Sequence changes in a minibinder against TusA

The target is the sulfurtransferase TusA from Alphaproteobacteria.

Target sequence: MTTGTTLDLKGLKCPLPVLKTRKALTRLSSGEQLTVLTTDPMAEIDIPHFCNEQGHTLLEAERIEGGHRFVLTKGG

Starting binder sequence: SARAFFEFLLNELRSGRARKILFQEFIDESGRMSERMTRDGEPDDSAAPDDFKERAVAIYTLVGPNTIRDTATLRNGDEVVILTRIYRLLQ

In silico complex, binder last:
């Protein structure tokens, strides 16, 4: 069992969180997990929307202090 | 809020004051971020401070009455990541 990659994007503003999420996913294979930490309000829209448009699965979107934590898996 | 930002972009683009809105964001080696907004400008890598490592550029254009295209580019040395998105304000 392998732990997924965690990407700490707290403090970054749109479009950096979604761009860095896309960049991190280029290093992963289909089905691999990425956890993303954000504080930018736009990420609450950008990350789910990006996942939907690009075919990635958003497993969790949990509110954390000052932002959100997203858990997603790379689609095909 | 995300809606407030989107409404700001719509107001700027609908006003006819600009055909596009450009945001440039820089992240230095320590992780500090700075941001610049311009109207009708082009991306300008020469504007980056010497100690910045990454550059993000987002270009927003109006493609419908409540619809904005966002073309965003992240540059880190030779690496370039591009993402194009369509945002629509629903009522």

All structures and outcomes here are computed predictions, and none has been tested in the laboratory.

Q: What does V81Q do in the binder's fifth strand?

A: It is predicted to be harmless, and the starting design remains the parent sequence. Val81 rests against the target's Arg22 and Lys23, whereas glutamine makes a hydrogen bond to Arg22. The new polar contact may roughly repay the lost packing.

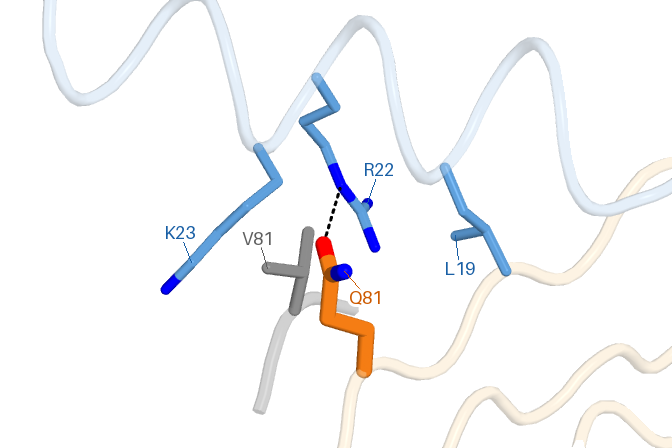
V81Q near target Leu19, Arg22 and Lys23, with the old side chain in gray, the new one in orange and target residues in blue. Dashes in these pictures mark polar contacts in a single prediction; the discussion ignores those that don't recur across predictions.

Q: How does E25F+N76D, in the first and fourth strands, compare?

A: It gives a large predicted gain, and both changes enter the parent sequence. Glu25 lies against target Leu16, while phenylalanine covers both Pro15 and Leu16, a nonpolar patch that should suit a ring better than a carboxylate. Asn76 only grazes target Lys23, but aspartate settles against it and forms a salt bridge, as binder Glu79 gives up its own bridge to that lysine. Neither change is tested alone, so the credit cannot be divided.

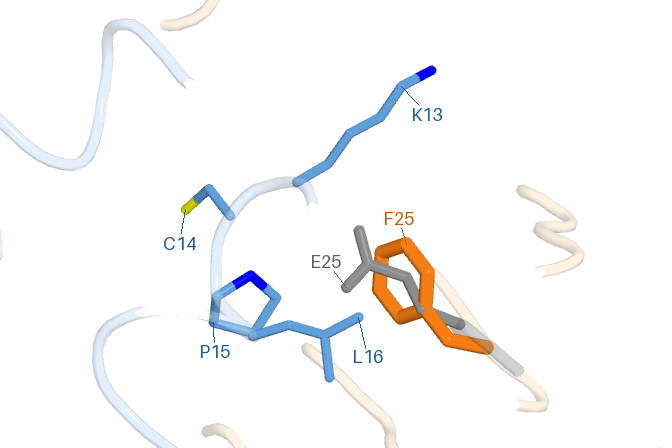
E25F beside target Lys13, Cys14, Pro15 and Leu16.

Q: What happens with F6L in the first helix?

A: Computed binding goes up, and Leu6 is carried forward. Phe6 has no consistent contact with the target, but leucine meets Met42, which binder Ala2 and Phe5 also touch. The smaller, branched side chain probably fits more easily beside this methionine.

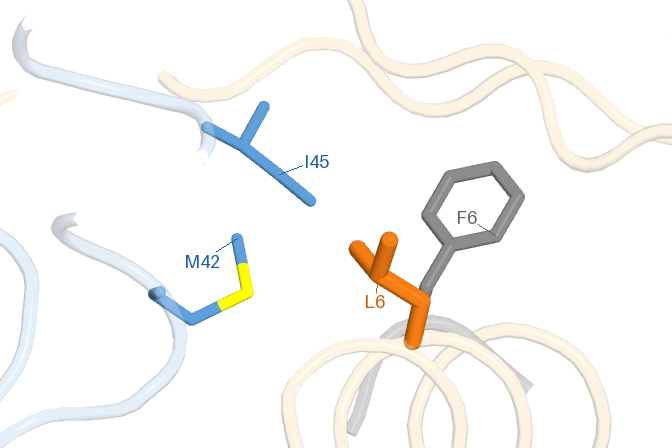
F6L with target Met42 and Ile45.

Q: What is the effect of A58L in the third strand?

A: Predicted affinity decreases sharply, so Ala58 stays. Both side chains touch target Pro15, but with leucine the binder loses contacts elsewhere: Ala2 with target Pro41, Leu6 with Met42, and Leu74 with Lys20. This suggests that alanine already fills the space and extra bulk shifts the binder.

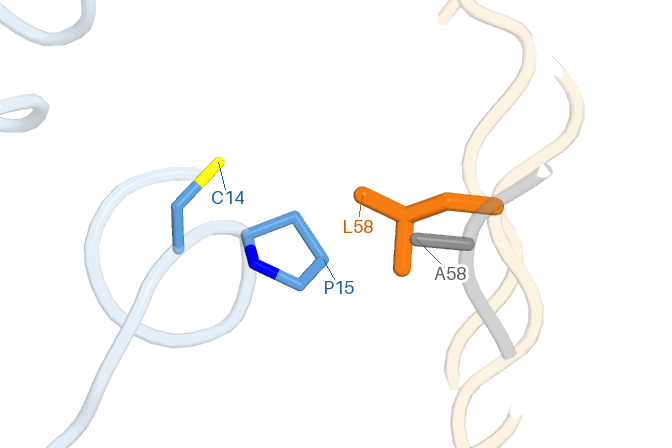
A58L next to target Cys14 and Pro15.

Q: How does D70L fare in the fourth strand?

A: It is predicted to be helpful and joins the parent sequence. Asp70 hardly reaches target Pro15, while leucine lies against it, plausibly a better partner for the nonpolar ring than a charged group. Binder Phe5 also gains contact with target Cys14, although binder Leu83 draws away from Leu19, Arg22 and Phe50.

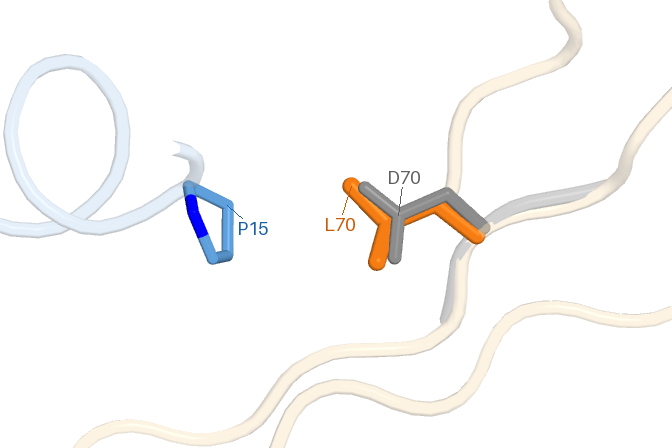
D70L and target Pro15.

Q: What comes of M33E in the second strand?

A: Computed binding is about the same, and Met33 is retained. Methionine touches target Leu12, Lys13 and Leu16. Glutamate still reaches both leucines and makes a hydrogen bond to the backbone of Lys13, so its length and polar tip seem to make an even trade.

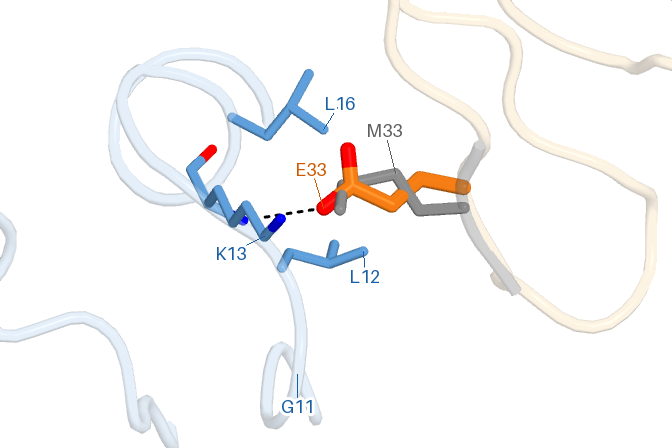
M33E among target Gly11, Leu12, Lys13 and Leu16.

Q: And A72S, in the fourth strand?

A: The variant is predicted to be neutral and is not adopted. Serine keeps alanine's contacts with target Pro15 and Leu19, probably because it is nearly as small, and its hydroxyl brings no evident benefit.

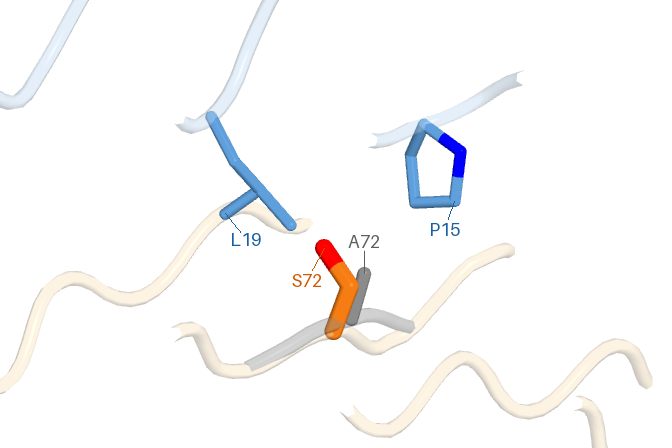
A72S with target Pro15 and Leu19.

Q: What does L74R do further along that strand?

A: It causes a large predicted loss, and the parent sequence keeps Leu74. Leucine lies against target Leu19 and Lys20. Arginine still touches Leu19 but brings a positive charge close to Lys20, so repulsion is a likely cause. Binder Phe5, Phe25 and Met33 also lose their respective contacts with target Cys14, Pro15 and Leu16.

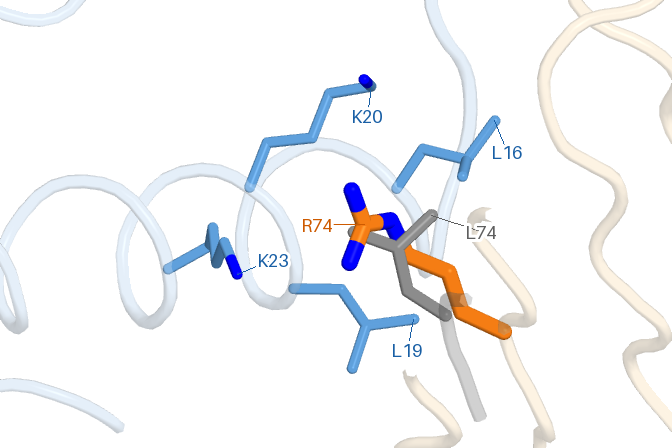
L74R near target Leu16, Leu19, Lys20 and Lys23.

Q: What about S1W+M33S, at the amino terminus and in the second strand?

A: Computed binding goes down, and neither change is kept. Tryptophan rests on target Pro41, which Ser1 only brushes. Serine at 33, however, loses methionine's contact with target Lys13 and scarcely reaches Leu12 and Leu16. Since the longer glutamate is tolerated at 33, lost reach is a reasonable explanation, but the tryptophan may share the blame.

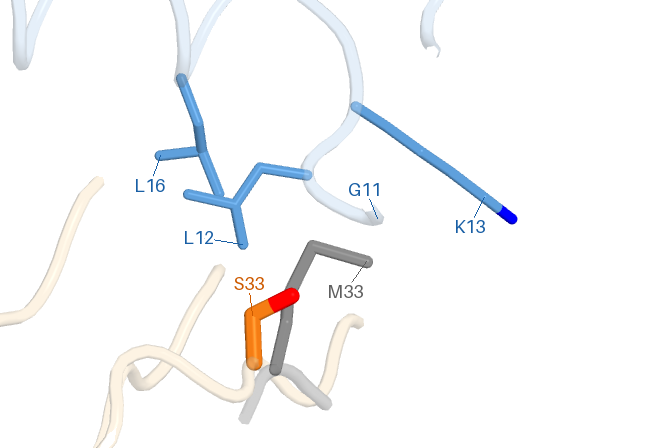
M33S beside target Gly11, Leu12, Lys13 and Leu16.

Q: How does the binder respond to T73V in the fourth strand?

A: Predicted affinity hardly moves, so Thr73 remains. Threonine has no lasting target contact, and valine only skims target Leu19. Side chains alternate sides along a strand, so this one probably points away from the face that binder Ala72 and Leu74 present to the target.

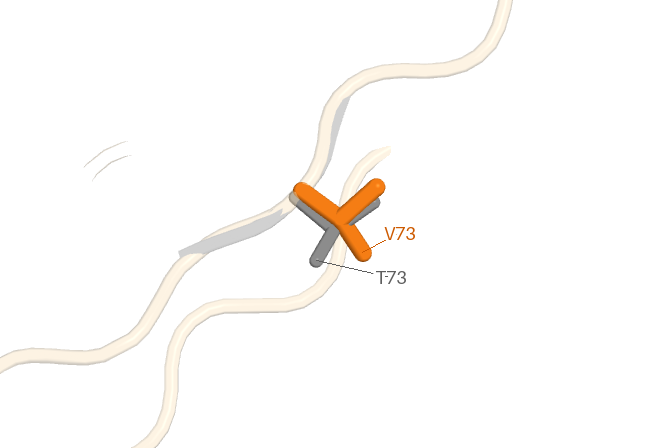
T73V, with no target residue close enough to be drawn.

Q: What follows from R85V in the fifth strand?

A: It is predicted to be harmless, though it is not carried forward. Arg85 forms a salt bridge with target Asp46 and leans on His49. Valine gives up the bridge and most of the histidine contact, while binder Leu83 regains target Phe50. The bridge apparently adds little, or the regained packing offsets its loss.

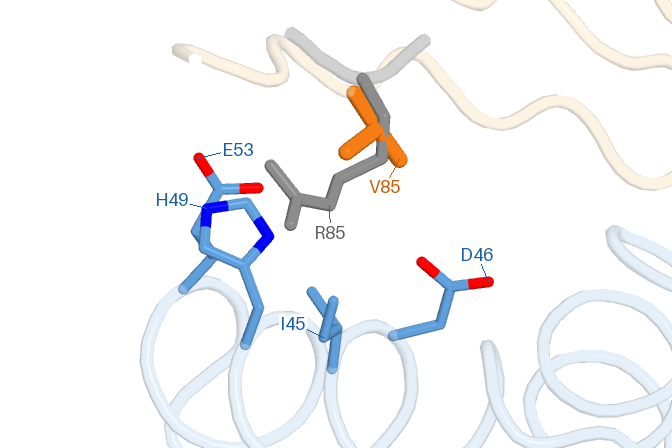
R85V near target Ile45, Asp46, His49 and Glu53.

Q: How does E79D, in the same strand, compare with the parent sequence?

A: There is no clear predicted gain or loss, and Glu79 stays. Glutamate touches target Lys23 and forms a salt bridge with Arg27, whereas the shorter aspartate holds neither. This charge pair may be worth little because water competes for both partners.

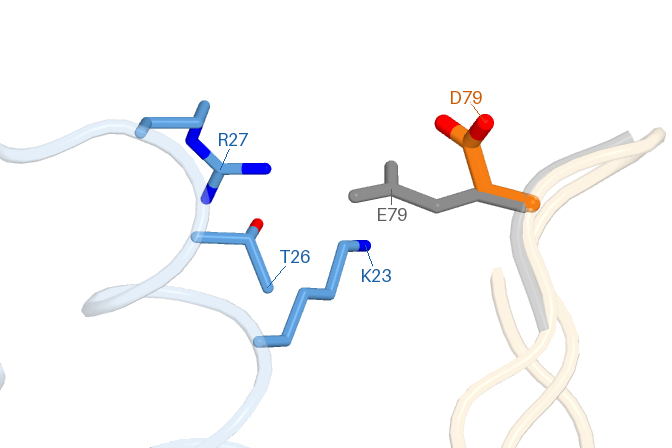
E79D with target Lys23, Thr26 and Arg27.

Q: What is the result of A2L+R85L, in the first helix and fifth strand?

A: The pair is predicted to be harmful and is dropped. Leu2 adds target Pro41 and Glu44 to alanine's contacts with Met42 and Ile45. Leu85 touches target Asp46 and His49 without a salt bridge, and binder Met33 loses target Leu16. Valine's tolerance at 85 casts some suspicion on the bulk at position 2, but this variant cannot separate the two changes.

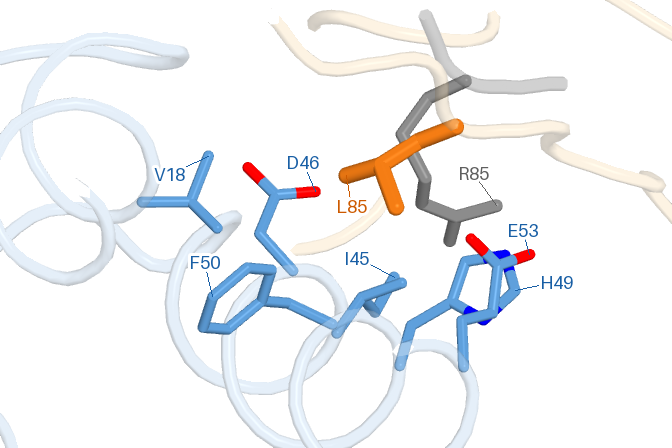
R85L among target Val18, Asp46, His49 and Phe50.

Q: What does R85M do on its own?

A: Computed binding stays level, leaving the parent sequence as it is. Methionine lies along target Asp46 and His49 but cannot form arginine's salt bridge. Together with the valine variant, this suggests that position 85 does not need a positive charge.

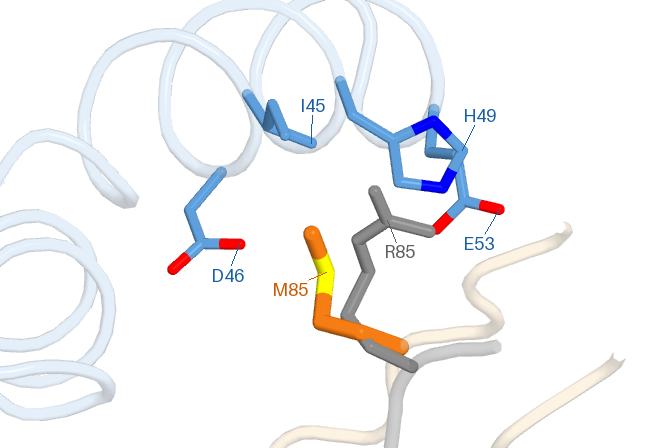
R85M beside target Ile45, Asp46, His49 and Glu53.

Q: What happens with Y87W, also in the fifth strand?

A: Predicted affinity decreases, so Tyr87 is kept. Tyrosine sits against target Met42 and Asp46 and makes a hydrogen bond to the aspartate. Tryptophan touches both and adds Ile45, but lacks that bond. The broader ring apparently does not make up for a well-placed hydroxyl.

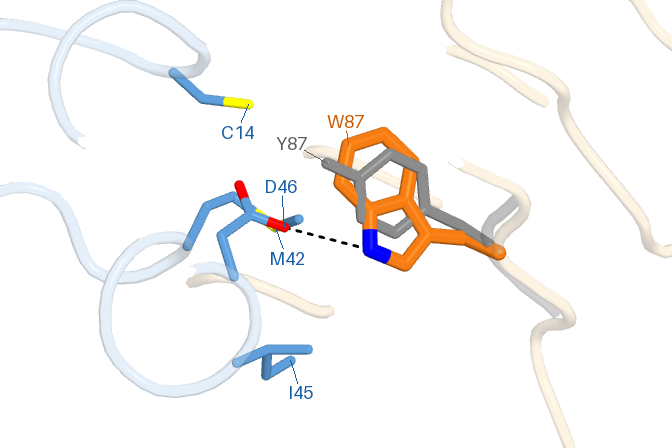
Y87W with target Cys14, Met42, Ile45 and Asp46.

Q: And Y87R at the same position?

A: The predicted loss is large, and Tyr87 again stays. Arginine forms a salt bridge with target Asp46 but gives up the ring's packing against Met42 and Asp46. Read alongside tryptophan, this implies that the site favors packing and a hydrogen bond together, and that charge pairing alone is a poor substitute.

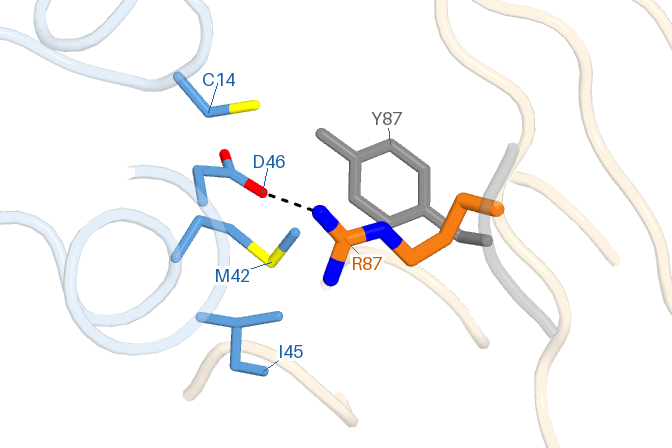
Y87R near target Cys14, Met42, Ile45 and Asp46.

Q: How does M33Y+A72E fare, in the second and fourth strands?

A: Computed binding goes down steeply, and the parent sequence is unchanged. Tyr33 keeps methionine's contacts with target Leu12, Lys13 and Leu16 and adds a hydrogen bond to the Lys13 backbone. Glu72 touches target Pro15 and Leu19 as alanine does, while binder Leu70 loses Pro15 and Phe5 loses Cys14. A larger, charged group on this nonpolar patch may be the problem, given that serine is tolerated, though neither change is isolated.

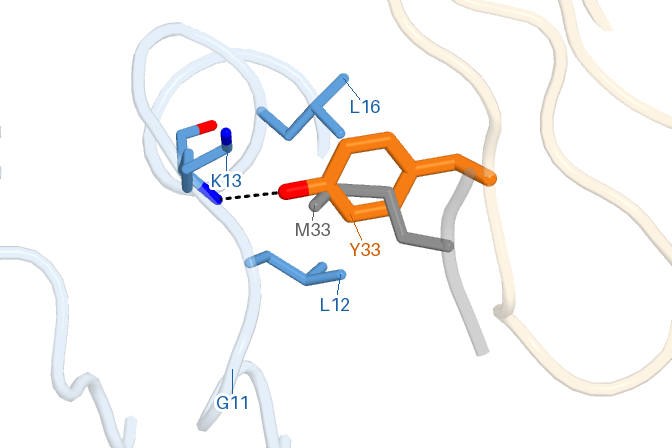
M33Y among target Gly11, Leu12, Lys13 and Leu16.

Q: What comes of A2R+A56E, in the first helix and third strand?

A: It is predicted to be very harmful and is not kept. In the parent sequence, Ala2 sits against target Met42 and Ile45, and Ala56 lightly touches Leu16. The variant cannot be placed reliably on the target, so there are no new contacts to explain the loss. Both changes put long, charged side chains beside nonpolar surfaces, and either could be responsible.

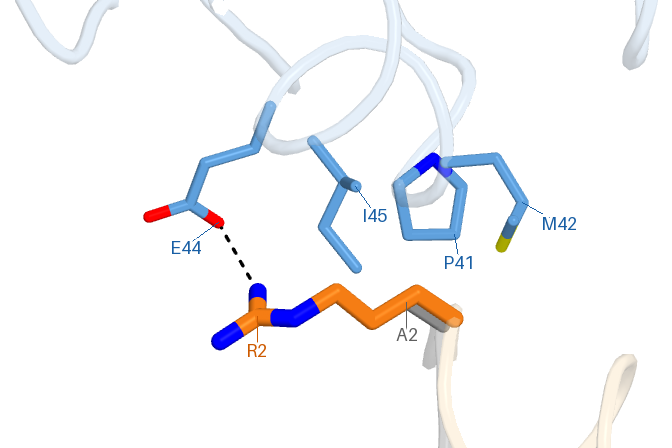
A2R with target Pro41, Met42, Glu44 and Ile45.

The best design overall carries F6L+E25F+D70L+N76D. It shows a large predicted gain over the start, and its interface is modelled with confidence.

Final binder sequence: SARAFLEFLLNELRSGRARKILFQFFIDESGRMSERMTRDGEPDDSAAPDDFKERAVAIYTLVGPNTIRLTATLRDGDEVVILTRIYRLLQ

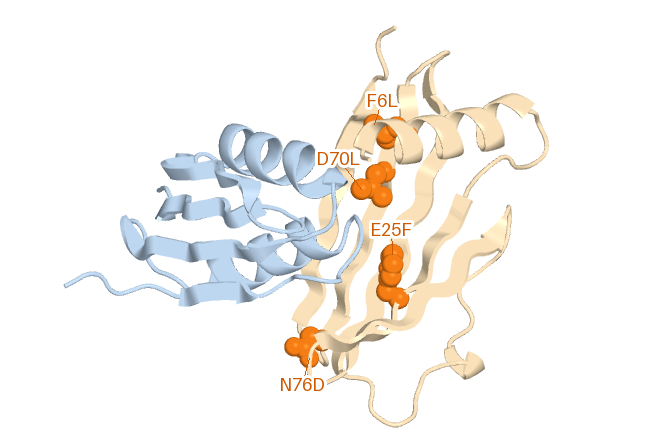
The whole final complex, with the target in pale blue, the binder in pale orange and the side chains that differ from the start as orange spheres.

The predictions favor a binder that covers the target's Pro15, Leu16 and Leu19 with nonpolar side chains of suitable size: phenylalanine at 25, leucines at 70 and 74, alanine at 58, and alanine or serine at 72. Position 33 appears to need the reach of methionine or glutamate. Around target Met42, they favor binder Ala2, Phe5 and Leu6, along with Tyr87, which also makes a hydrogen bond to target Asp46. Near the target's Lys20 and Lys23, acidic binder residues such as Glu54 and Asp76 fit well.

Binder positions 73, 79, 81 and 85 tolerate the single changes tried, even where a salt bridge is lost. The predictions argue against bulk at 58, a positive charge at 74, and tryptophan or arginine in place of Tyr87. Less certainly, because the evidence comes from paired changes, they also disfavor large side chains at 2, a short one at 33, and glutamate at 56 or 72.